# Shaping a minibinder against a four helix bundle protein

The target is a four helix bundle protein, or possibly one domain of it. Its binding site is a helical surface where tyrosines and small glycines lie among aliphatic, polar and charged residues.

Target sequence: MRFEQLDVWKRASRLSCQIYQVTESVSNWGFKDQITRSGLSIPSNIAEGEERETLKDQIRFLYYAKGSLGELVTQLYIGIEVGYLAKEPALLMVQEAKELAKILGAIIKQKQSKSKS

Starting minibinder, 69 residues: SYLDEALEYYTASFEEFKVAFAELAGDPHLADDLDNDDNQAPLDGRSRAMLRRHKALQDQTREMMRQRQ

Modelled complex:
Amino acid sequence: MRFEQLDVWKRASRLSCQIYQVTESVSNWGFKDQITRSGLSIPSNIAEGEERETLKDQIRFLYYAKGSLGELVTQLYIGIEVGYLAKEPALLMVQEAKELAKILGAIIKQKQSKSKS
Amino acid sequence: SYLDEALEYYTASFEEFKVAFAELAGDPHLADDLDNDDNQAPLDGRSRAMLRRHKALQDQTREMMRQRQ
Repeated sequence: MRFEQLDVWKRASRLSCQIYQVTESVSNWGFKDQITRSGLSIPSNIAEGEERETLKDQIRFLYYAKGSLGELVTQLYIGIEVGYLAKEPALLMVQEAKELAKILGAIIKQKQSKSKS
Repeated sequence: SYLDEALEYYTASFEEFKVAFAELAGDPHLADDLDNDDNQAPLDGRSRAMLRRHKALQDQTREMMRQRQ
């Protein structure tokens, strides 16, 4: 499978790297651990979905990725509010995460229409 | 506040996730049952863990908002 050529995977991987970078100096271990796990899960689930044989399984893993994006958006907002994350970079990552969620939703919808026919 | 933004986004995300996993399980009615932490819905372990994390984060956000008042 060629998930490495997918734009959504490349962008999710870059976002995951950015999460590690912006949280490097964060001292709260629990927050840092949770948000980096959420970030890494996104490209991992996209890649795993590309390896699945059935549309149902592909859709399932895309929903796992989309769920991790929702967790990440929430954690980013919390990080800004409590002062762990710089506001402007974190809001740019929120914007990117929301856009990736929309892209995944569109892909899921395409796959769902195929399975109904 | 950013806590308000977080709660709003996550609530919508959680509702979508419940509907999605009920449909994947073949029983759309399960979505209504997934609001209850004690539900006996026949979900795989990974989907259930995701729902539990979503609920826990939602509860954390609400508690943080309550403490700010």

Nothing here is measured in a laboratory: the structures and the effects on binding all come from computation. Each candidate carries one replacement in the binder and is compared with the reference, the best design so far, which is initially the starting sequence.

## Around the target's G67

What does M50R do in the binder's helix 3?

Result: This candidate is predicted to bind far more weakly and is set aside. Methionine rests against the target's Y64 and G67, whereas the arginine version cannot be placed reliably. A charge is plausibly hard to accommodate between an aromatic ring and a glycine, though the uncertain structure cannot confirm this.

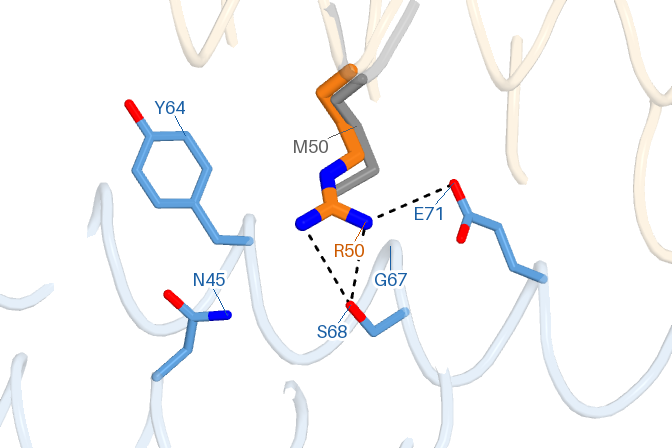
M50R is shown with the old side chain in gray, the new in orange, and target residues N45, Y64, G67, S68 and E71 in blue. The close-ups each come from a single predicted structure, whose polar contacts are dashed; some don't hold up in repeat predictions, and the text doesn't count them.

How does F17L fare in helix 1?

Result: It ranks far higher and becomes the reference. Phenylalanine only grazes the target's Y63, while leucine settles against G67. Elsewhere, binder E16 gains contact with target Y63, binder F21 loses it, and binder Y2 stops packing against target E81. Glycine leaves a helix's backbone exposed, and leucine probably fits that shallow surface better than a rigid ring.

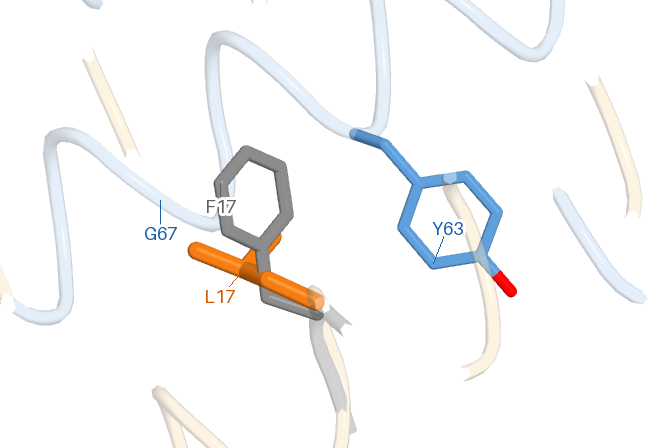
F17L is shown with target Y63 and G67.

## The patch at Y77 and E81 of the target

What follows from R68N, at the end of helix 3?

Result: The ranking hardly moves, and the reference stays. Arginine forms a salt bridge with target E81, which the shorter, neutral asparagine scarcely reaches. That charge pair seems to contribute little, as is common where water competes for both partners.

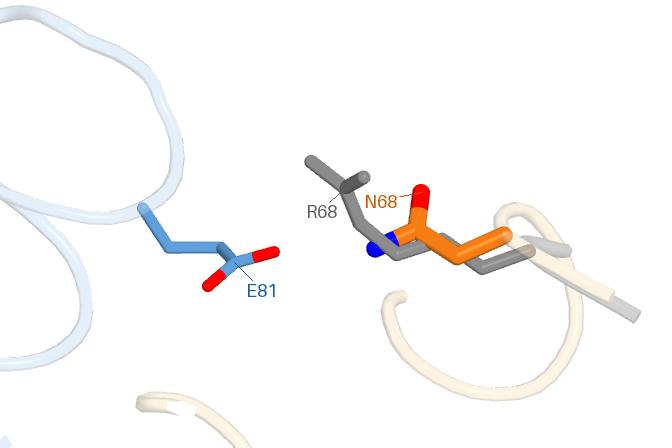
R68N appears beside target E81.

And E5A, early in helix 1?

Result: The calculation has no real preference, so E5 remains. Both glutamate and alanine lie against target Y77, suggesting that this contact does not need the acidic group.

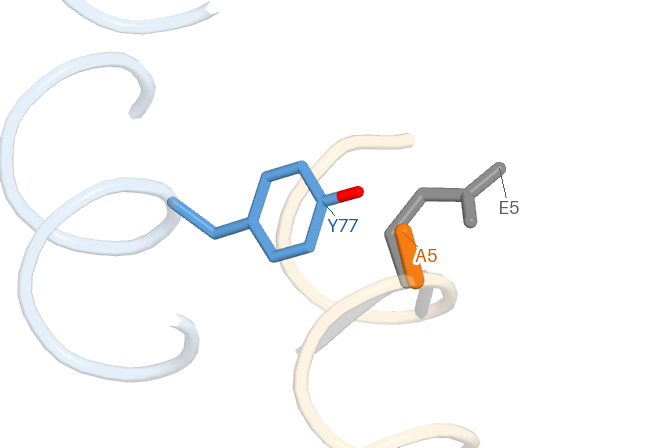
E5A is drawn with target Y77.

## The target's surface from G70 to T74

What happens with Y9G in helix 1?

Result: The candidate is expected to be a weaker binder and is dropped. Tyrosine covers target G70, V73 and K98, while glycine keeps no lasting contact. Lost packing is a likely cause, and glycine's flexibility may also loosen the binder's helix.

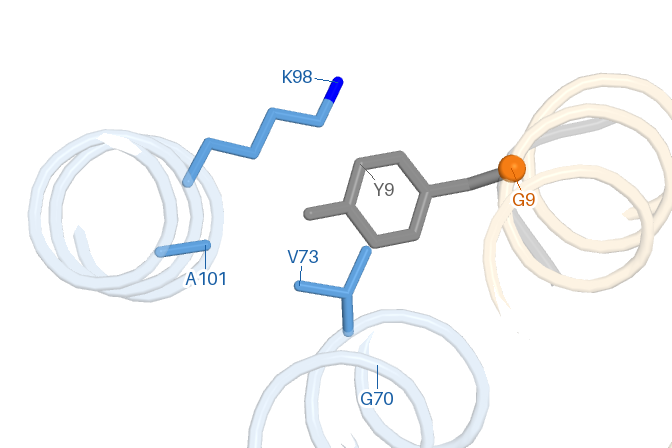
Y9G is shown with target G70, V73, K98 and A101.

What about Y10I, one position along?

Result: It comes out far ahead in the prediction, joining F17L in the reference. Tyrosine meets target G70, E71 and T74, but isoleucine retains only T74. The contacts alone do not explain the gain. Perhaps the large ring crowds this surface, and a smaller aliphatic side chain lets the helices fit together more easily.

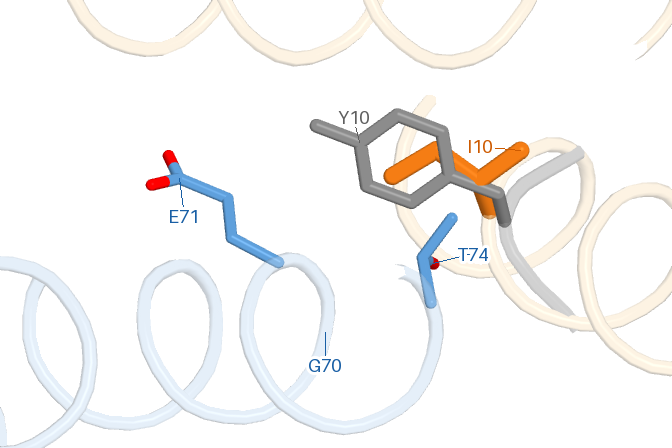
Y10I appears with target G70, E71 and T74.

## The binder's helix 3 and the loop before it

Does L57Q change the picture in helix 3?

Result: Predicted binding is essentially unchanged, and leucine stays. Leucine touches target E71 and T74, whereas the polar glutamine keeps only T74. Binder L24 also stops resting against target K56. Neither lost contact appears decisive.

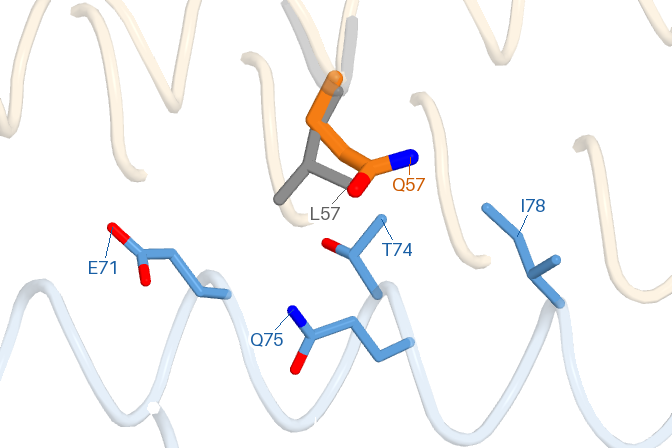
L57Q is drawn with target E71, T74, Q75 and I78.

Where does M64L, farther along that helix, rank?

Result: It ranks level with the reference and is not adopted. Leucine preserves methionine's contact with target I78 and adds V82, while binder L3 also reaches I78. Either nonpolar side chain seems to suit this patch, and the added contacts bring no evident advantage.

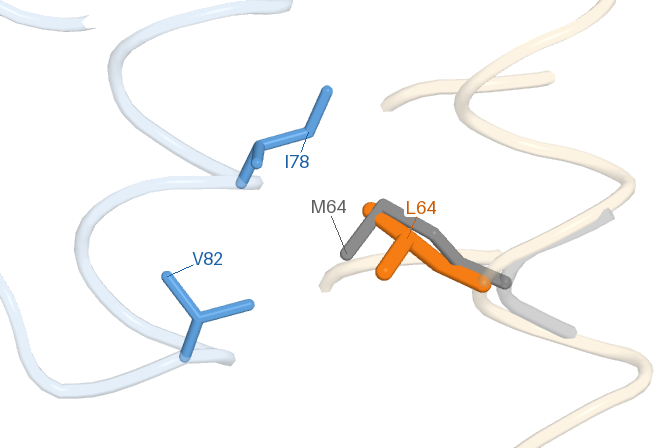
M64L is shown with target I78 and V82.

What does D38E do in the loop?

Result: The prediction barely shifts, so D38 remains. Neither acid engages the target consistently, which fits the indifference to one extra methylene group.

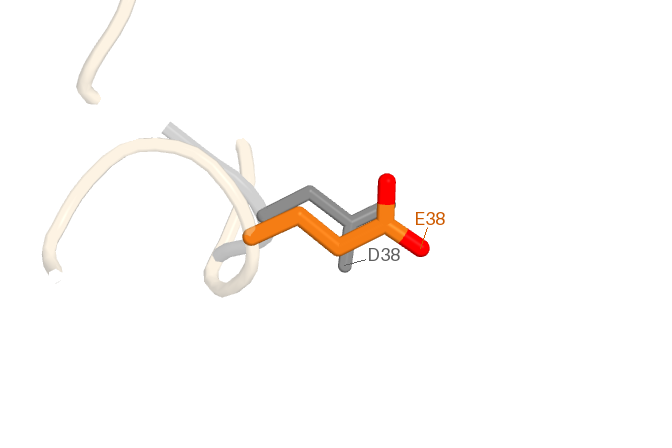
D38E is shown with no target residue close enough to draw.

## The target's tyrosines

How does E5F fare in helix 1?

Result: It is neither favored nor disfavored by the calculation, and E5 stays. Phenylalanine leans on target Y77, as glutamate and alanine do. Bringing two aromatic rings together does not guarantee a gain.

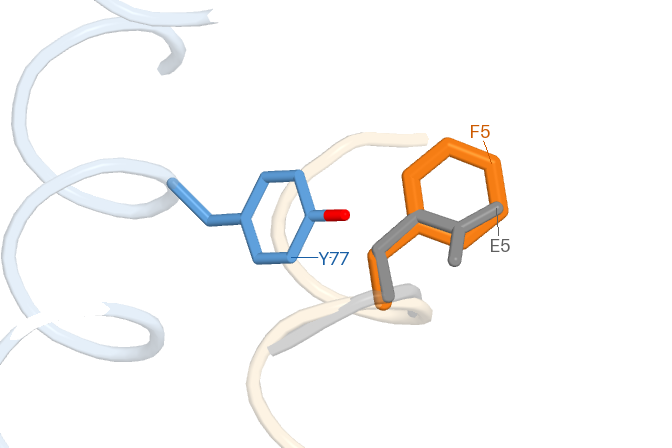
E5F appears beside target Y77.

What comes of F21M, later in helix 1?

Result: The candidate is predicted to bind about as tightly as the reference, which keeps F21. Phenylalanine contacts target Y64, while flexible methionine reaches both Y63 and Y64. Either appears to offer adequate nonpolar surface here.

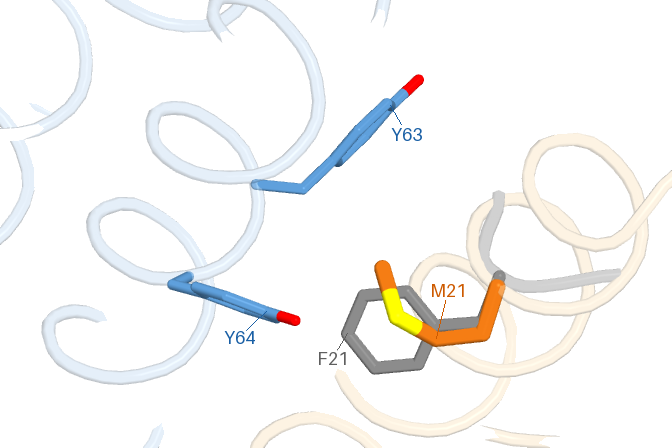
F21M is drawn with target Y63 and Y64.

And R46Y, near the start of helix 3?

Result: The two designs rank alike, and R46 is retained. Arginine hydrogen bonds to target N45, pairs with the charge of E48, and lies against F61 and Y64. Tyrosine keeps the N45 bond and the Y64 contact. The salt bridge therefore looks dispensable, at least with tyrosine in its place.

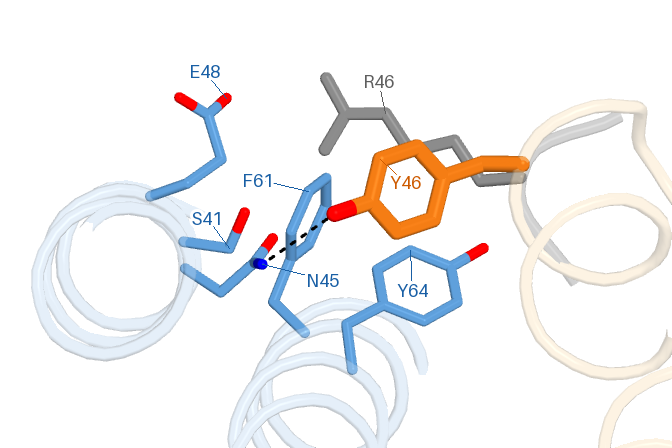
R46Y is shown with target S41, N45, E48, F61 and Y64.

## The N-terminal half of the binder's helix 1

What happens when I10L exchanges one isomer for another?

Result: Expected binding stays much the same, and I10 remains. Isoleucine sits against target T74, whereas leucine merely brushes G70 and T74. Since both serve, the earlier gain probably owes more to removing tyrosine than to any particular contact of isoleucine.

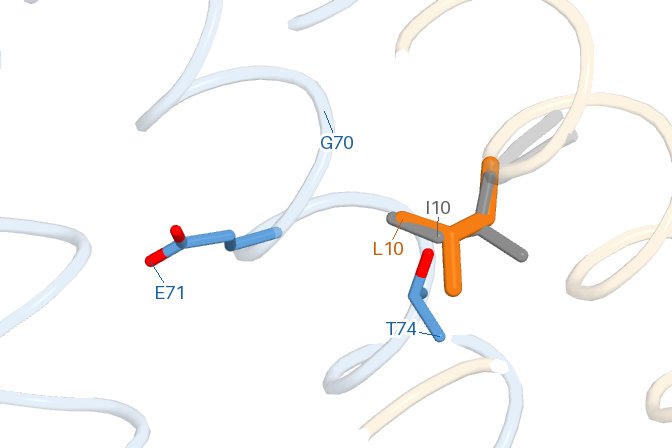
I10L appears with target G70, E71 and T74.

Does Y2F, which removes a hydroxyl, matter?

Result: It comes out even in the prediction and is not kept. The hydrogen bond to target K87 disappears, but the ring still meets Y77, I80 and K87 and now reaches L91. The backbone hydrogen bond to target E81 persists. The hydroxyl seems optional.

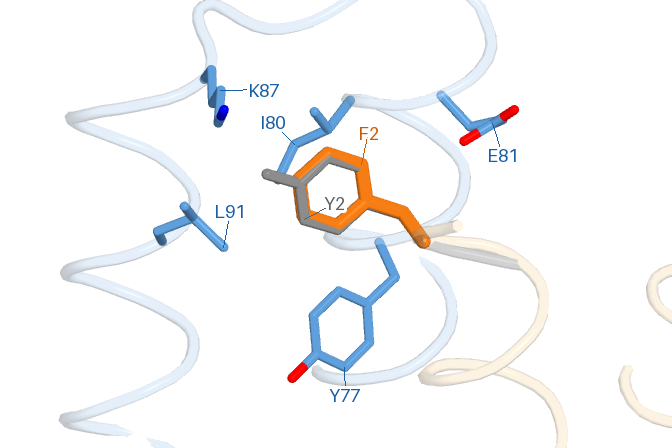
Y2F is drawn with target Y77, I80, E81, K87 and L91.

What does L3S do next door?

Result: The ranking holds steady, leaving L3 in place. Serine maintains leucine's contact with target E81 and adds a backbone hydrogen bond to it, while binder Y2 regains packing there. A large hydrophobic side chain appears unnecessary at this position.

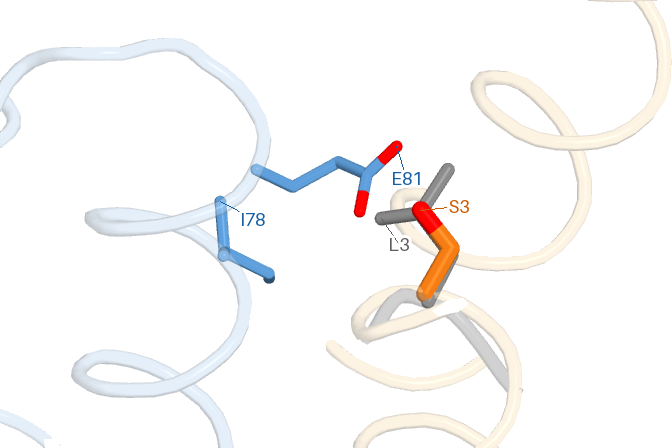
L3S is shown with target I78 and E81.

How does Y2L compare?

Result: It is expected to be a comparable binder, and Y2 stays. Leucine still touches target Y77 and I80 but gives up tyrosine's interactions with K87 and the backbone bond to E81. All three residues tried here share the Y77 and I80 contacts, which may be enough.

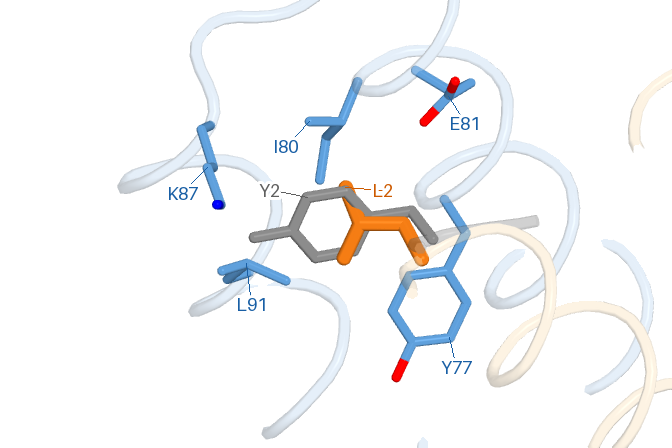
Y2L appears with target Y77, I80, E81, K87 and L91.

What follows from Y9R?

Result: The calculation puts it on a par with the reference, which is retained. Arginine covers target G70 and V73 as tyrosine does but loses K98, and binder H54 gains a hydrogen bond to target E71. Taken with Y9G, this suggests that position 9 benefits from a substantial side chain, which need not be aromatic.

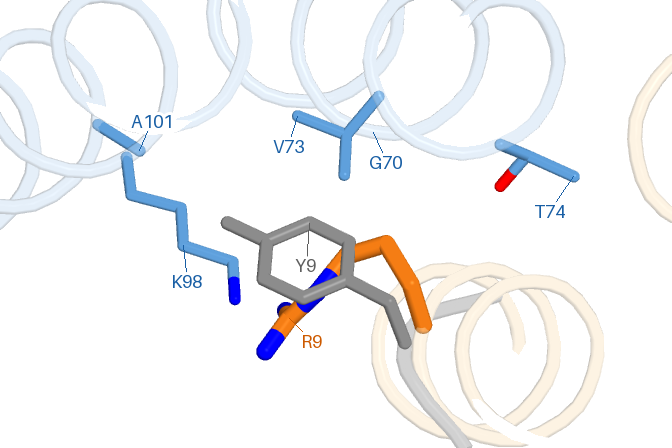
Y9R is drawn with target G70, V73, T74, K98 and A101.

## The whole interface

The best design is F17L/Y10I. It is predicted to bind far more tightly than the start, and its interface is modelled with confidence.

Final sequence: SYLDEALEYITASFEELKVAFAELAGDPHLADDLDNDDNQAPLDGRSRAMLRRHKALQDQTREMMRQRQ

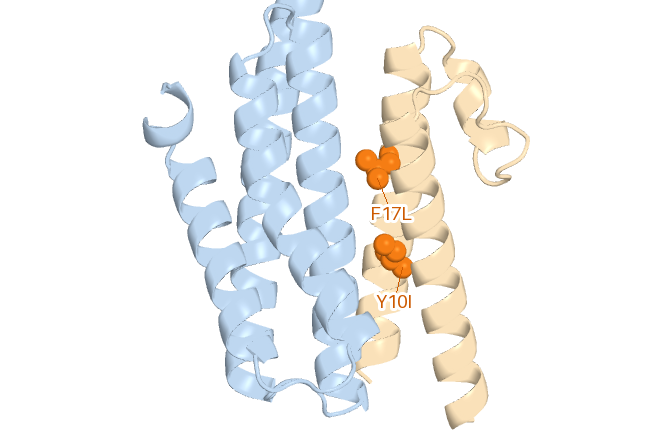
The final complex shows the target in pale blue and the binder in pale orange, with the F17L/Y10I side chains as orange spheres.

What, then, does this target want? The predictions favor a close fit along its helix from G67 to T74. That means medium-sized aliphatic side chains on the binder: leucine at 17 against target G67, and isoleucine or leucine at 10 near target T74. Binder position 9 does well with tyrosine or arginine reaching over target G70 and V73. At binder position 50, beside target Y64 and G67, methionine is strongly favored over arginine, the only alternative tried.

Binder positions 2, 3, 5, 21, 38, 46, 57, 64 and 68 tolerate the single replacements tried, even when a salt bridge or hydrogen bond is lost, and added contacts there bring no clear predicted gain. The choices to avoid, according to the predictions, are tyrosine at 10, phenylalanine at 17, glycine at 9 and arginine at 50.